The target was bacterial Partition protein C.

Target sequence: MAMTEKRATVTVPIVRELASAGAIESVVVRMDEAGQGLIAVIRTAAGERIFSAARTGVRYFQSVDGAISALQVCGLSKFEVDANGWVPRTKRGKQTELDI

Starting nanobody (VHH), numbered sequentially along the chain: QVQLVESGGGLVQAGGSLRLSCAASGFNSDNNVMHWYRQAPGKEREWVAAILSIDDSTHYADSVKGRFTISRDNAKNTVYLQMNSLKPEDTAVYYCNVLLIDDGGGTDRYWGQGTQVTVSS

Modelled complex:
């Protein structure tokens, strides 16, 4: 059974449709409170929804680049990153910026 | 075969109201997005409103927010656009559009033929 989430979610086809219509007011990439990784929070006039995979629930990203890539597939190119609680790759054991 | 048929267009005085209908047939998807778009003479088609089948949430272009209301009647497979406080700049052909979403995330899009709305000053 898929994990039960109390928070409203939204999937790629819907995000893409809303983005193309100009209905998305803001997008914030931030660390999820549970600490599983970064999530993308999509805000519209109907409220906030968390970016998710179709059948597996909330999509967690292990890098900002990964989140950017997924959001770009939806046609989104401008969003905010709240870095609170996130340790960038450059501070995790001297990892390089190969992800450019 | 998917068909979308708009109706309810016409001529109306500024400040008036119209209700458009879009009768849909040929699909029974529980996962779709129904839209209204419009196109004024000499302008690009613009999005007006959407309603999501999954939770009935509604979304509007800034230019119509507060004046237009999208709704649906699932028993009749029909989507409506209630247009209030109409302005001359609302004059356009209004199109119904559906995006059908399958279980694998694949999509198909269909358009209606449009209905003319003319708002006189």
């Amino acid at each position: 059974m898929a994990m039960t989430e109390k928070r409203a979610t939204v999937t790629v086809p819907i995000v893409r449709e809303l983005a193309s219509a100009g209905a998305i007011e803001s997008v914030v990439v931030r660390m999820d409170e549970a600490g599983q990784g970064l999530i993308a929070v999509i805000r519209t006039a109907a409220g906030e929804r968390i970016f998710s995979a179709a059948r597996t629930g909330v999509r967690y990203f292990q890098s900002v680049d990964g989140a950017i890539s997924a959001l770009q597939v939806c046609g989104l190119s401008k969003f905010e990153v709240d870095a609170n609680g996130w340790v960038p790759r450059t501070k995790r054991g001297k990892q390089t910026e190969l992800d450019i | 075969q998917v068909q979308l048929v708009e109706s309810g267009g016409g001529l109306v005085q500024a400040g008036g109201s119209l209700r458009l209908s879009c009768a849909a047939s040929g699909f029974n998807s529980d996962n779709n997005v129904m839209h209204w778009y419009r196109q004024a003479p000499g302008k690009e088609r613009e999005w007006v409103a959407a309603i999501l089948s999954i939770d009935d949430s509604t979304h509007y272009a800034d230019s119509v927010k507060g004046r237009f209301t999208i709704s649906r009647d699932n028993a009749k497979n029909t989507v409506y656009l209630q247009m209030n406080s109409l302005k001359p700049e609302d004059t356009a052909v209004y199109y119904c559009n559906v995006l059908l979403i399958d279980d694998g995330g694949g999509t198909d899009r269909y358009w209606g033929q449009g209905t003319q709305v003319t708002v006189s000053s």

All structures, and all verdicts on whether binding rose, fell or held, were computed rather than measured.

Design 1 changed binder Asp55 to Tyr in CDR2 and Ile101 to Tyr in CDR3. Asp55 had formed a salt bridge with target Arg49, and Ile101 had rested against target Pro13 and Ile14. Carrying both mutations, the binder was predicted to attach far less firmly. No reliable bound structure emerged. Losing a charge pair and crowding a hydrophobic contact were both plausible causes, and the starting nanobody remained the current lead.

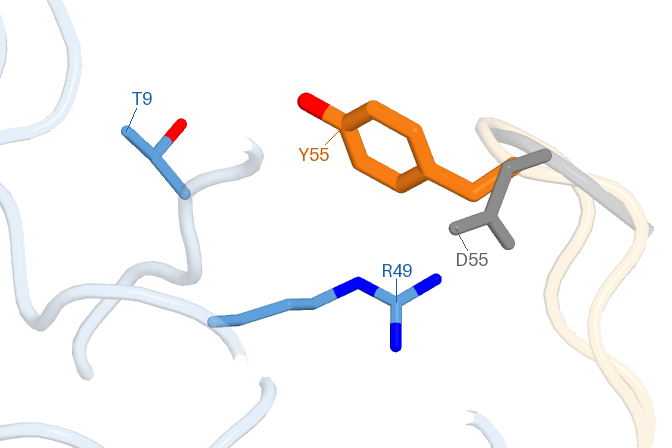
Asp55 to Tyr laid onto the earlier pose near target Thr9 and Arg49, with the old side chain gray, the new one orange and target residues blue. Dashes in these pictures mark polar contacts in a single prediction; the text goes by what most predictions agree on, which may be fewer bonds.

Design 2 changed binder Ser57 to Ile in CDR2 and Gly105 to Asn in CDR3. The serine had grazed target Ala46 and Arg49, and the glycine target Pro13. The variant gave a large predicted loss of affinity. It could not be placed on the target with confidence, so no contacts were available to explain the loss.

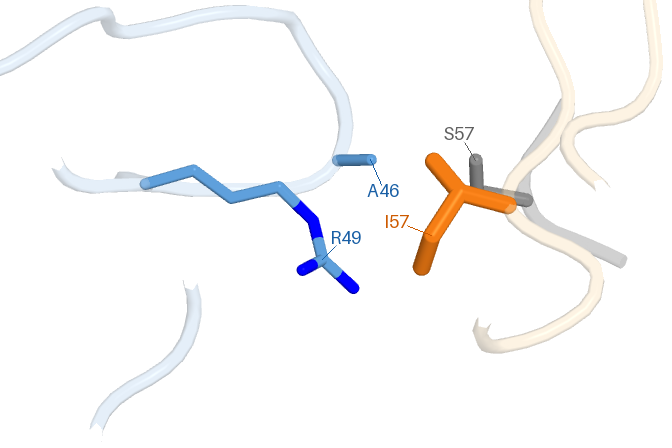
Ser57 to Ile beside target Ala46 and Arg49.

Design 3 changed binder Leu52 to Ile in CDR2 and Asp108 to Ser in CDR3. Leu52 had only brushed target Ile14 and Leu18, while Asp108 had no steady partner. The pair was flagged as probably tighter than the current lead in the prediction, and was carried forward. Ile52 packed against both helix residues, whereas Ser108 stayed unengaged. Moving the side-chain branch nearer the backbone probably suited this hydrophobic patch, although the two mutations were not separated.

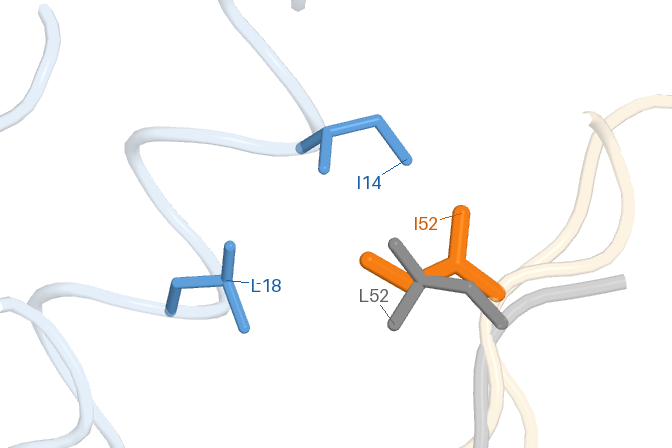
Leu52 to Ile beside target Ile14 and Leu18.

Design 4 changed binder Val33 to Ile in CDR1, with Ile52 to Leu and Ile54 to Glu in CDR2. Val33 had lain against target Glu17 and Ile52 against target Ile14 and Leu18; Ile54 had no lasting contact. The computed effect on binding was unfavorable. Ile33 added target Ile14 and Glu54 just reached it, but Leu52 gave up Leu18, a likely contributor to the decline.

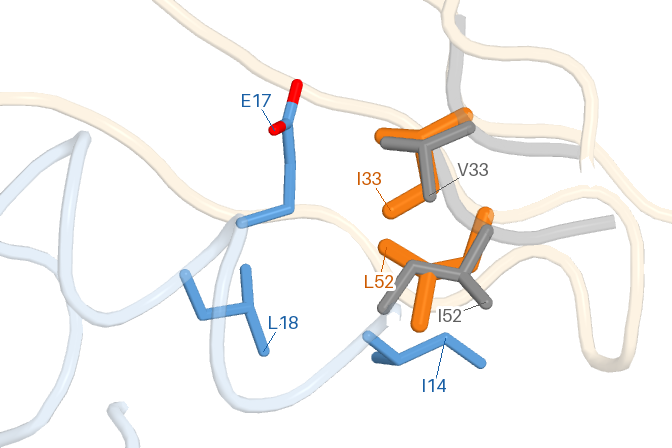
Val33 to Ile and Ile52 to Leu near target Ile14, Glu17 and Leu18.

Design 5 paired binder Val33 to Ile with Asp102 to Ser in CDR3. The valine had contacted target Glu17, and the aspartate nothing consistently. Modeling suggested that the binder roughly retained its affinity, and the current lead stood. Ile33 touched both target Ile14 and Glu17, while Ser102 found no partner. The extra methylene apparently added little in this combination.

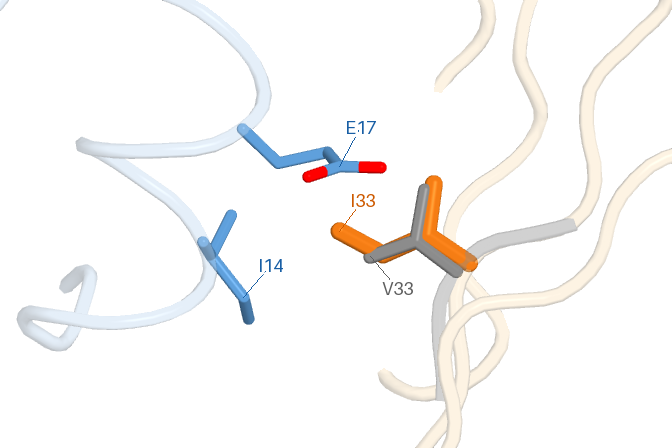
Val33 to Ile beside target Ile14 and Glu17.

Design 6 changed binder Asp30 to Arg in CDR1, with Leu99 to Arg and Ile101 to Val in CDR3. Asp30 had no stable contact, Leu99 had leaned on target Glu17, and Ile101 had covered target Pro13 and Ile14. In this mutant, predicted binding was greatly diminished. The model found no dependable binding mode. Arginine might have paired with Glu17, but disturbing two nonpolar contacts may have cost more.

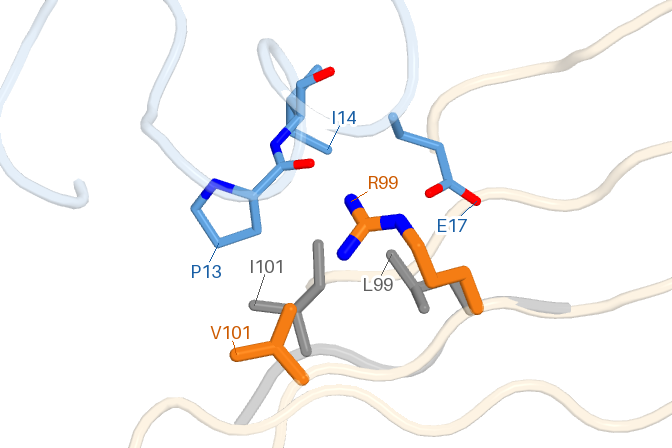
Leu99 to Arg and Ile101 to Val laid onto the earlier pose near target Pro13, Ile14 and Glu17.

Design 7 changed binder Ile54 to Asp and Ser57 to Trp. Ile54 had been unengaged, and Ser57 had skimmed target Ala46 and Arg49. With these mutations, the binder was expected to attach more firmly, and it became the current lead. Asp54 formed a salt bridge with Arg49. Trp57 spread across target Leu18, Thr44, Ala46 and Arg49 and hydrogen-bonded to the Ala46 backbone, while binder framework Trp47 gained contact with target Ala23. The indole probably filled space that serine left empty, though the charge pair may have shared the credit.

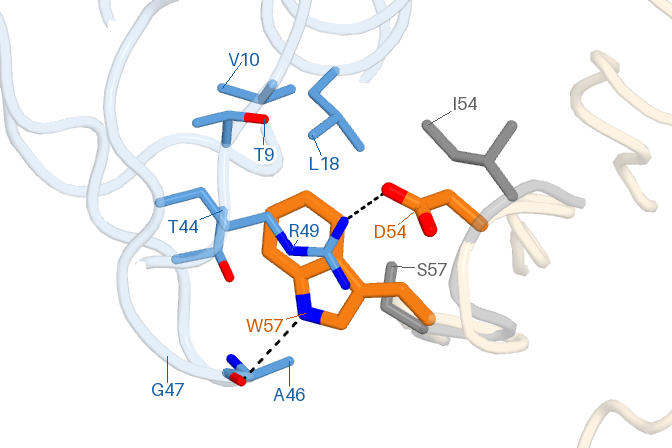
Ser57 to Trp and Ile54 to Asp near target Leu18, Thr44, Ala46 and Arg49.

Design 8 changed binder Asp54 to Glu and Trp57 to Ser, replacing a partner of target Arg49 and the ring spanning target Leu18, Thr44, Ala46 and Arg49. The result was a predicted loss of affinity. Glu54 held no steady contact, and Ser57 made only glancing ones. Negative charge alone did not preserve the salt bridge, and losing the ring's broad surface probably hurt too.

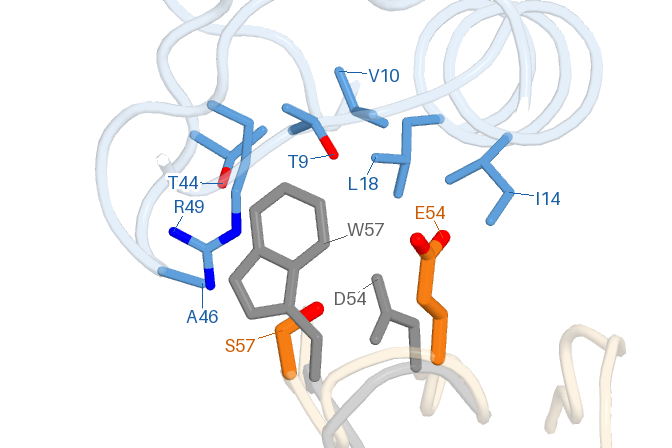
Trp57 to Ser and Asp54 to Glu near target Leu18, Thr44, Ala46 and Arg49.

Design 9 changed binder Ile52 to Val and, in CDR3, Thr107 to Arg. Ile52 had packed against target Ile14 and Leu18, and Thr107 against target Pro13. The prediction marked it as probably looser than the current lead. Val52 kept only Ile14, and Arg107 sat near target Arg16. Shorter reach and like-charge repulsion could each have outweighed a contact gained between binder His59 and target Ala23.

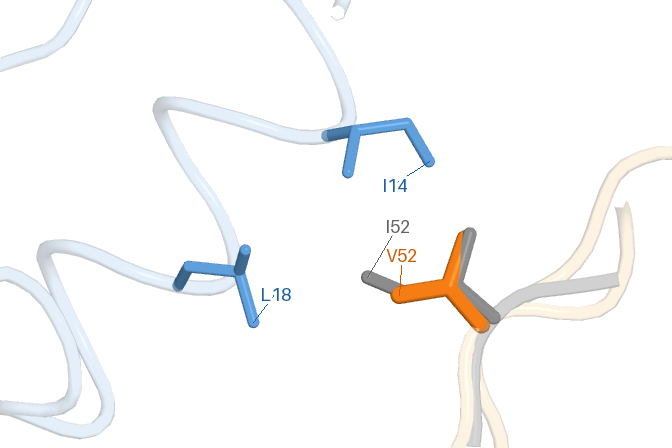
Ile52 to Val beside target Ile14 and Leu18.

Design 10 changed binder Trp57 to Asp and His59 to Leu in CDR2, plus Gly105 to Ile. Trp57 and His59 had shared target Leu18 and Thr44, with the tryptophan extending to Ala46 and Arg49; Gly105 had grazed target Pro13. The modeled effect on binding was strongly unfavorable. No trustworthy complex formed, possibly because two rings were stripped from the same patch.

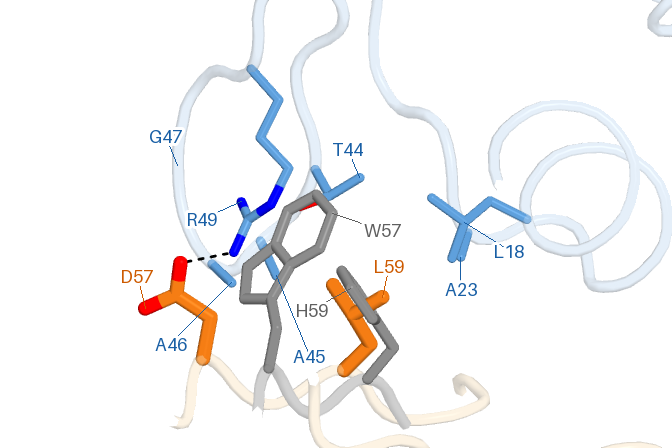
Trp57 to Asp and His59 to Leu near target Leu18, Thr44, Ala46 and Arg49.

Design 11 changed binder Ile52 to Tyr and Gly105 to Phe. The isoleucine had bridged target Ile14 and Leu18, and the glycine had scarcely reached target Pro13. Modeling suggested that the binder lost much of its affinity. Phe105 lay against target Thr11, Pro13, Ala53 and Ala54, and binder Asn31 met target Arg55. However, Tyr52 lost Leu18 and binder Trp47 lost target Ala23. The bulky rings may have shifted the binder, adding peripheral contacts at the expense of central fit.

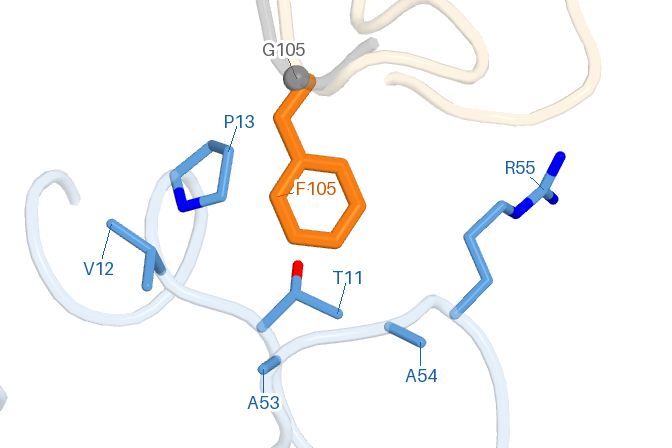
Gly105 to Phe near target Thr11, Pro13, Ala53 and Ala54.

Design 12 changed binder Ile52 to Leu and, in CDR3, Leu100 to Asp. Only Ile52 had steadily touched the target, at Ile14 and Leu18. The mutant's computed binding was diminished. Leu52 again missed Leu18, and Asp100 had no partner. Elsewhere, binder Asp30 formed a salt bridge with target Arg55, binder Asn31 packed against that arginine, and binder His59 reached target Ala23. These additions apparently did not offset poorer packing at position 52.

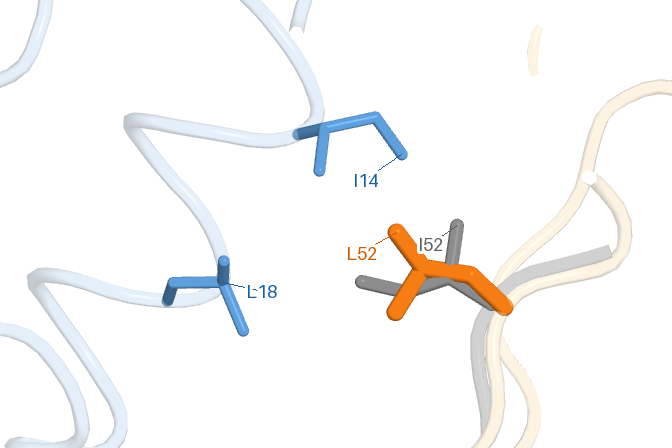
Ile52 to Leu beside target Ile14 and Leu18.

Design 13 changed binder His35 to Lys in CDR1 and His59 to Phe. His35 had hydrogen-bonded to target Glu17, and His59 had rested on target Leu18 and Thr44. Carrying this pair, the binder was predicted to hold far less firmly. Yet Lys35 formed a salt bridge with Glu17, and Phe59 added target Ala23 and Ala46. The contacts did not explain the loss; the cost of partly burying a lysine was one possibility.

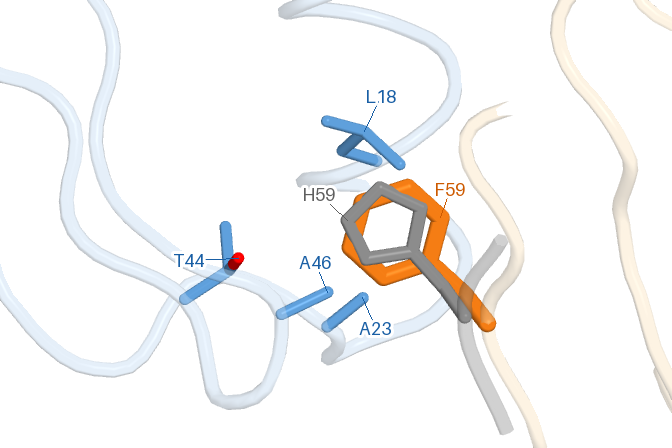
His59 to Phe near target Leu18, Ala23, Thr44 and Ala46.

Design 14 changed binder Trp57 to Leu and, in CDR3, Arg109 to His. Trp57 had covered the patch around target Leu18 and Ala46, and Arg109 had made a salt bridge with target Glu17. Predicted affinity fell steeply for this variant. Its placement was uncertain, but leucine lacks the indole's hydrogen-bond donor and histidine is shorter than arginine and mostly neutral, so both anchors may have suffered.

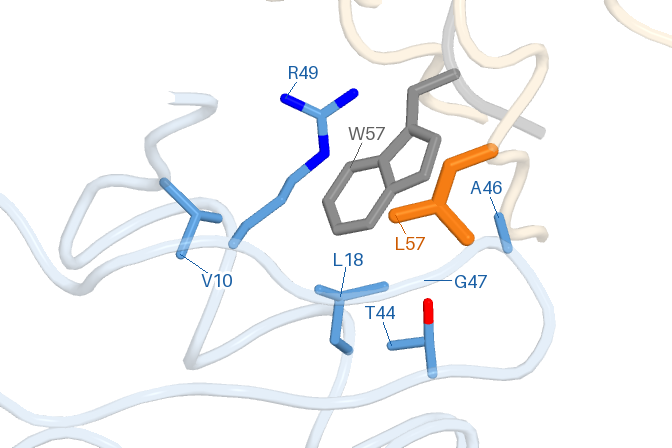
Trp57 to Leu near target Val10, Leu18, Thr44, Ala46 and Arg49.

Design 15 changed binder Ile52 to Ala and, in CDR3, Asp103 to Ala. Ile52 had sat against target Ile14 and Leu18, while Asp103 had brushed target Arg55. The model flagged it as probably much looser than the current lead. Ala52 only grazed Ile14, and Ala103 was unengaged. Binder His59 gained target Ala23, but binder Asp54 lost its bridge to target Arg49 and binder Trp57 its hydrogen bond to target Ala46. A gap at position 52 may have unsettled CDR2.

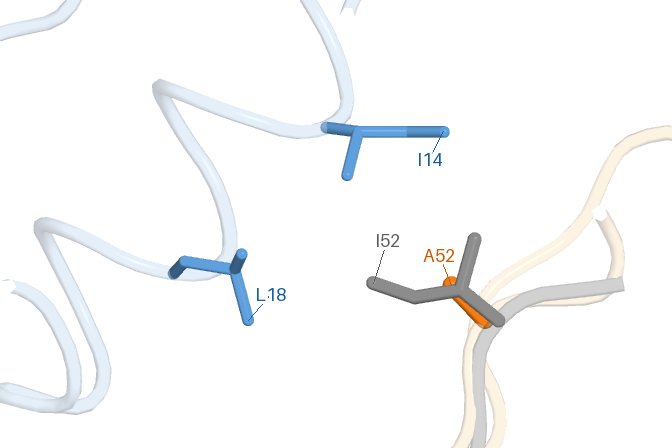
Ile52 to Ala beside target Ile14 and Leu18.

Design 16 changed binder Trp57 to Glu and Leu99 to Tyr. Trp57 had stretched between target Leu18 and Arg49, and Leu99 had contacted target Glu17. The expected effect on binding was severely unfavorable. No convincing bound arrangement was found. Glutamate probably could not replace the ring's packing, even near an arginine, and tyrosine may have crowded the target helix.

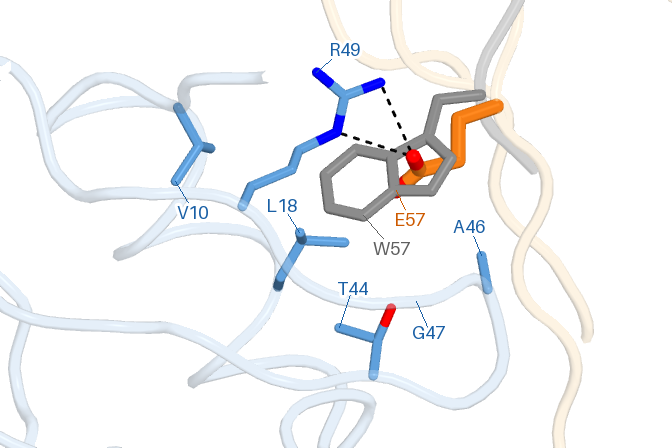
Trp57 to Glu near target Val10, Leu18, Thr44, Ala46 and Arg49.

Design 17 changed binder Thr58 to Ile in CDR2, His59 to Thr and Arg109 to Asn. Thr58 had skimmed target Ala46, His59 had met target Leu18 and Thr44, and Arg109 had paired with target Glu17. Modeling suggested a large loss of affinity. The complex was too uncertain to interpret, though removing a salt bridge and a packed ring offered a likely explanation.

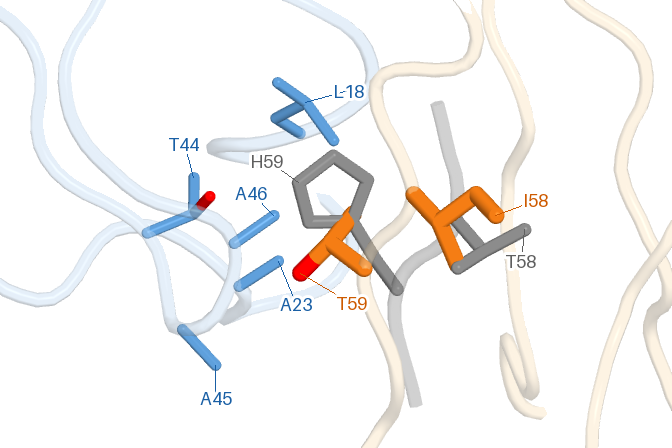
His59 to Thr and Thr58 to Ile near target Leu18, Thr44 and Ala46.

Design 18 changed binder Ile101 to Tyr and Asp103 to Gly. Ile101 had lain on target Pro13 and Ile14, and Asp103 had just reached target Arg55. For this mutant, predicted binding was sharply diminished. Tyr101 kept both partners, Gly103 had none, and binder Asp54 lost its bridge to target Arg49. The ring may have fitted less well, or glycine may have loosened CDR3.

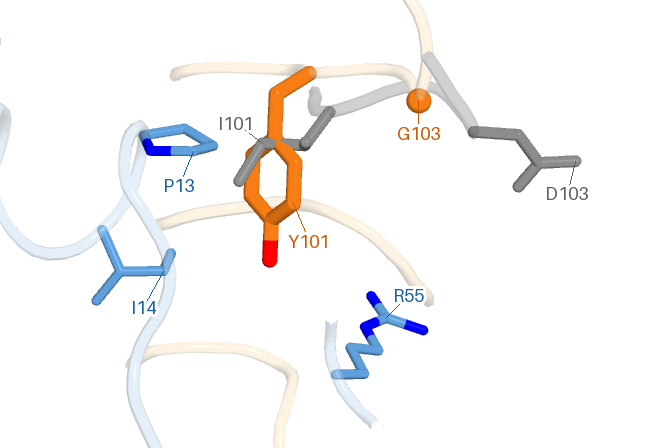
Ile101 to Tyr and Asp103 to Gly near target Pro13, Ile14 and Arg55.

Design 19 changed binder Asn32 to Tyr and Val33 to Ile in CDR1, plus Leu100 to Gln. In the current lead, Val33 had only lightly touched target Ile14 and Glu17, and the other two had no steady contacts. Carrying all three, the binder was predicted to attach more firmly, and they were kept. Ile33 packed against both helix residues, while Tyr32 and Gln100 stayed unengaged. Target Arg55 gained a salt bridge and a backbone hydrogen bond from binder Asp30, plus packing from binder Asn31. Since Ile33 had brought no net gain in design 5, its companions may have helped by repositioning CDR1, but none was isolated.

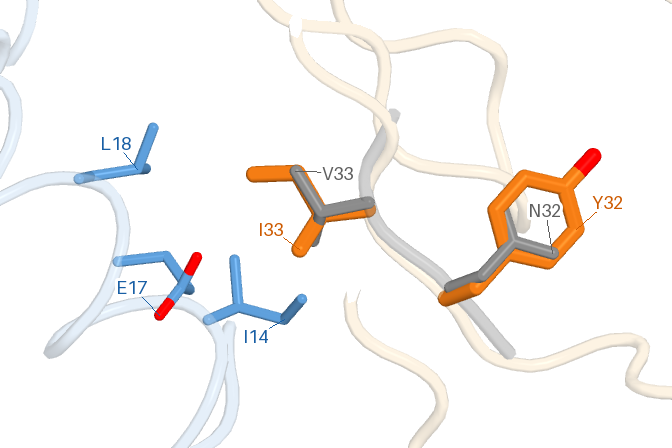
Val33 to Ile and Asn32 to Tyr near target Ile14, Glu17 and Leu18.

Design 19 was the best overall, with a confidently modeled interface and far better predicted binding than the start. It carried Asn32 to Tyr, Val33 to Ile, Leu52 to Ile, Ile54 to Asp, Ser57 to Trp, Leu100 to Gln and Asp108 to Ser.

Final sequence: QVQLVESGGGLVQAGGSLRLSCAASGFNSDNYIMHWYRQAPGKEREWVAAIISDDDWTHYADSVKGRFTISRDNAKNTVYLQMNSLKPEDTAVYYCNVLQIDDGGGTSRYWGQGTQVTVSS

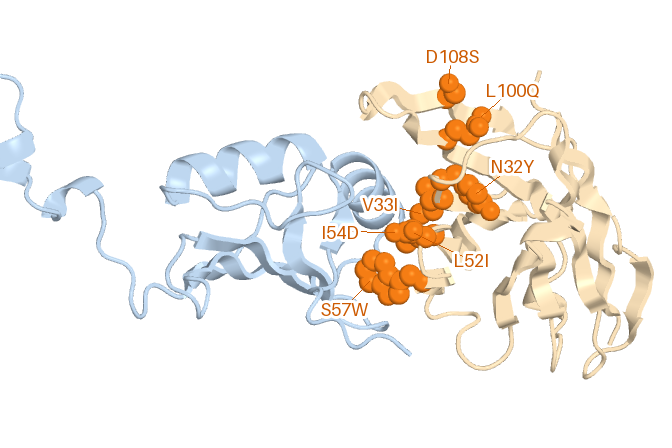
The final complex, with the target pale blue, the binder pale orange and side chains that differ from the start as orange spheres.

The predictions favored close aliphatic packing on the target helix bearing Pro13, Ile14, Glu17 and Leu18, supplied by binder Ile33, Ile52, Leu99 and Ile101 and flanked by Trp47 and Thr107. At binder position 52, only isoleucine among the residues tried packed against both Ile14 and Leu18. At position 57 they favored tryptophan, which joined His59 in spanning the target's helix and neighboring loop and also supplied a hydrogen bond.

They also favored polar partners for the target's charges: binder His35 and Arg109 for Glu17, binder Asp30 for Arg55, and a CDR2 aspartate for Arg49. Asp54 made that bridge when introduced, whereas Asp55 held it in the final model.

With the caution that mutations always came in groups, the predictions argued against shrinking or enlarging binder Ile52, replacing Trp57, His59 or Arg109, putting tyrosine at 99 or 101, and adding positive charge at 35, 99 or 107. Extra contacts at the rim did not rescue designs that lost packing at the center.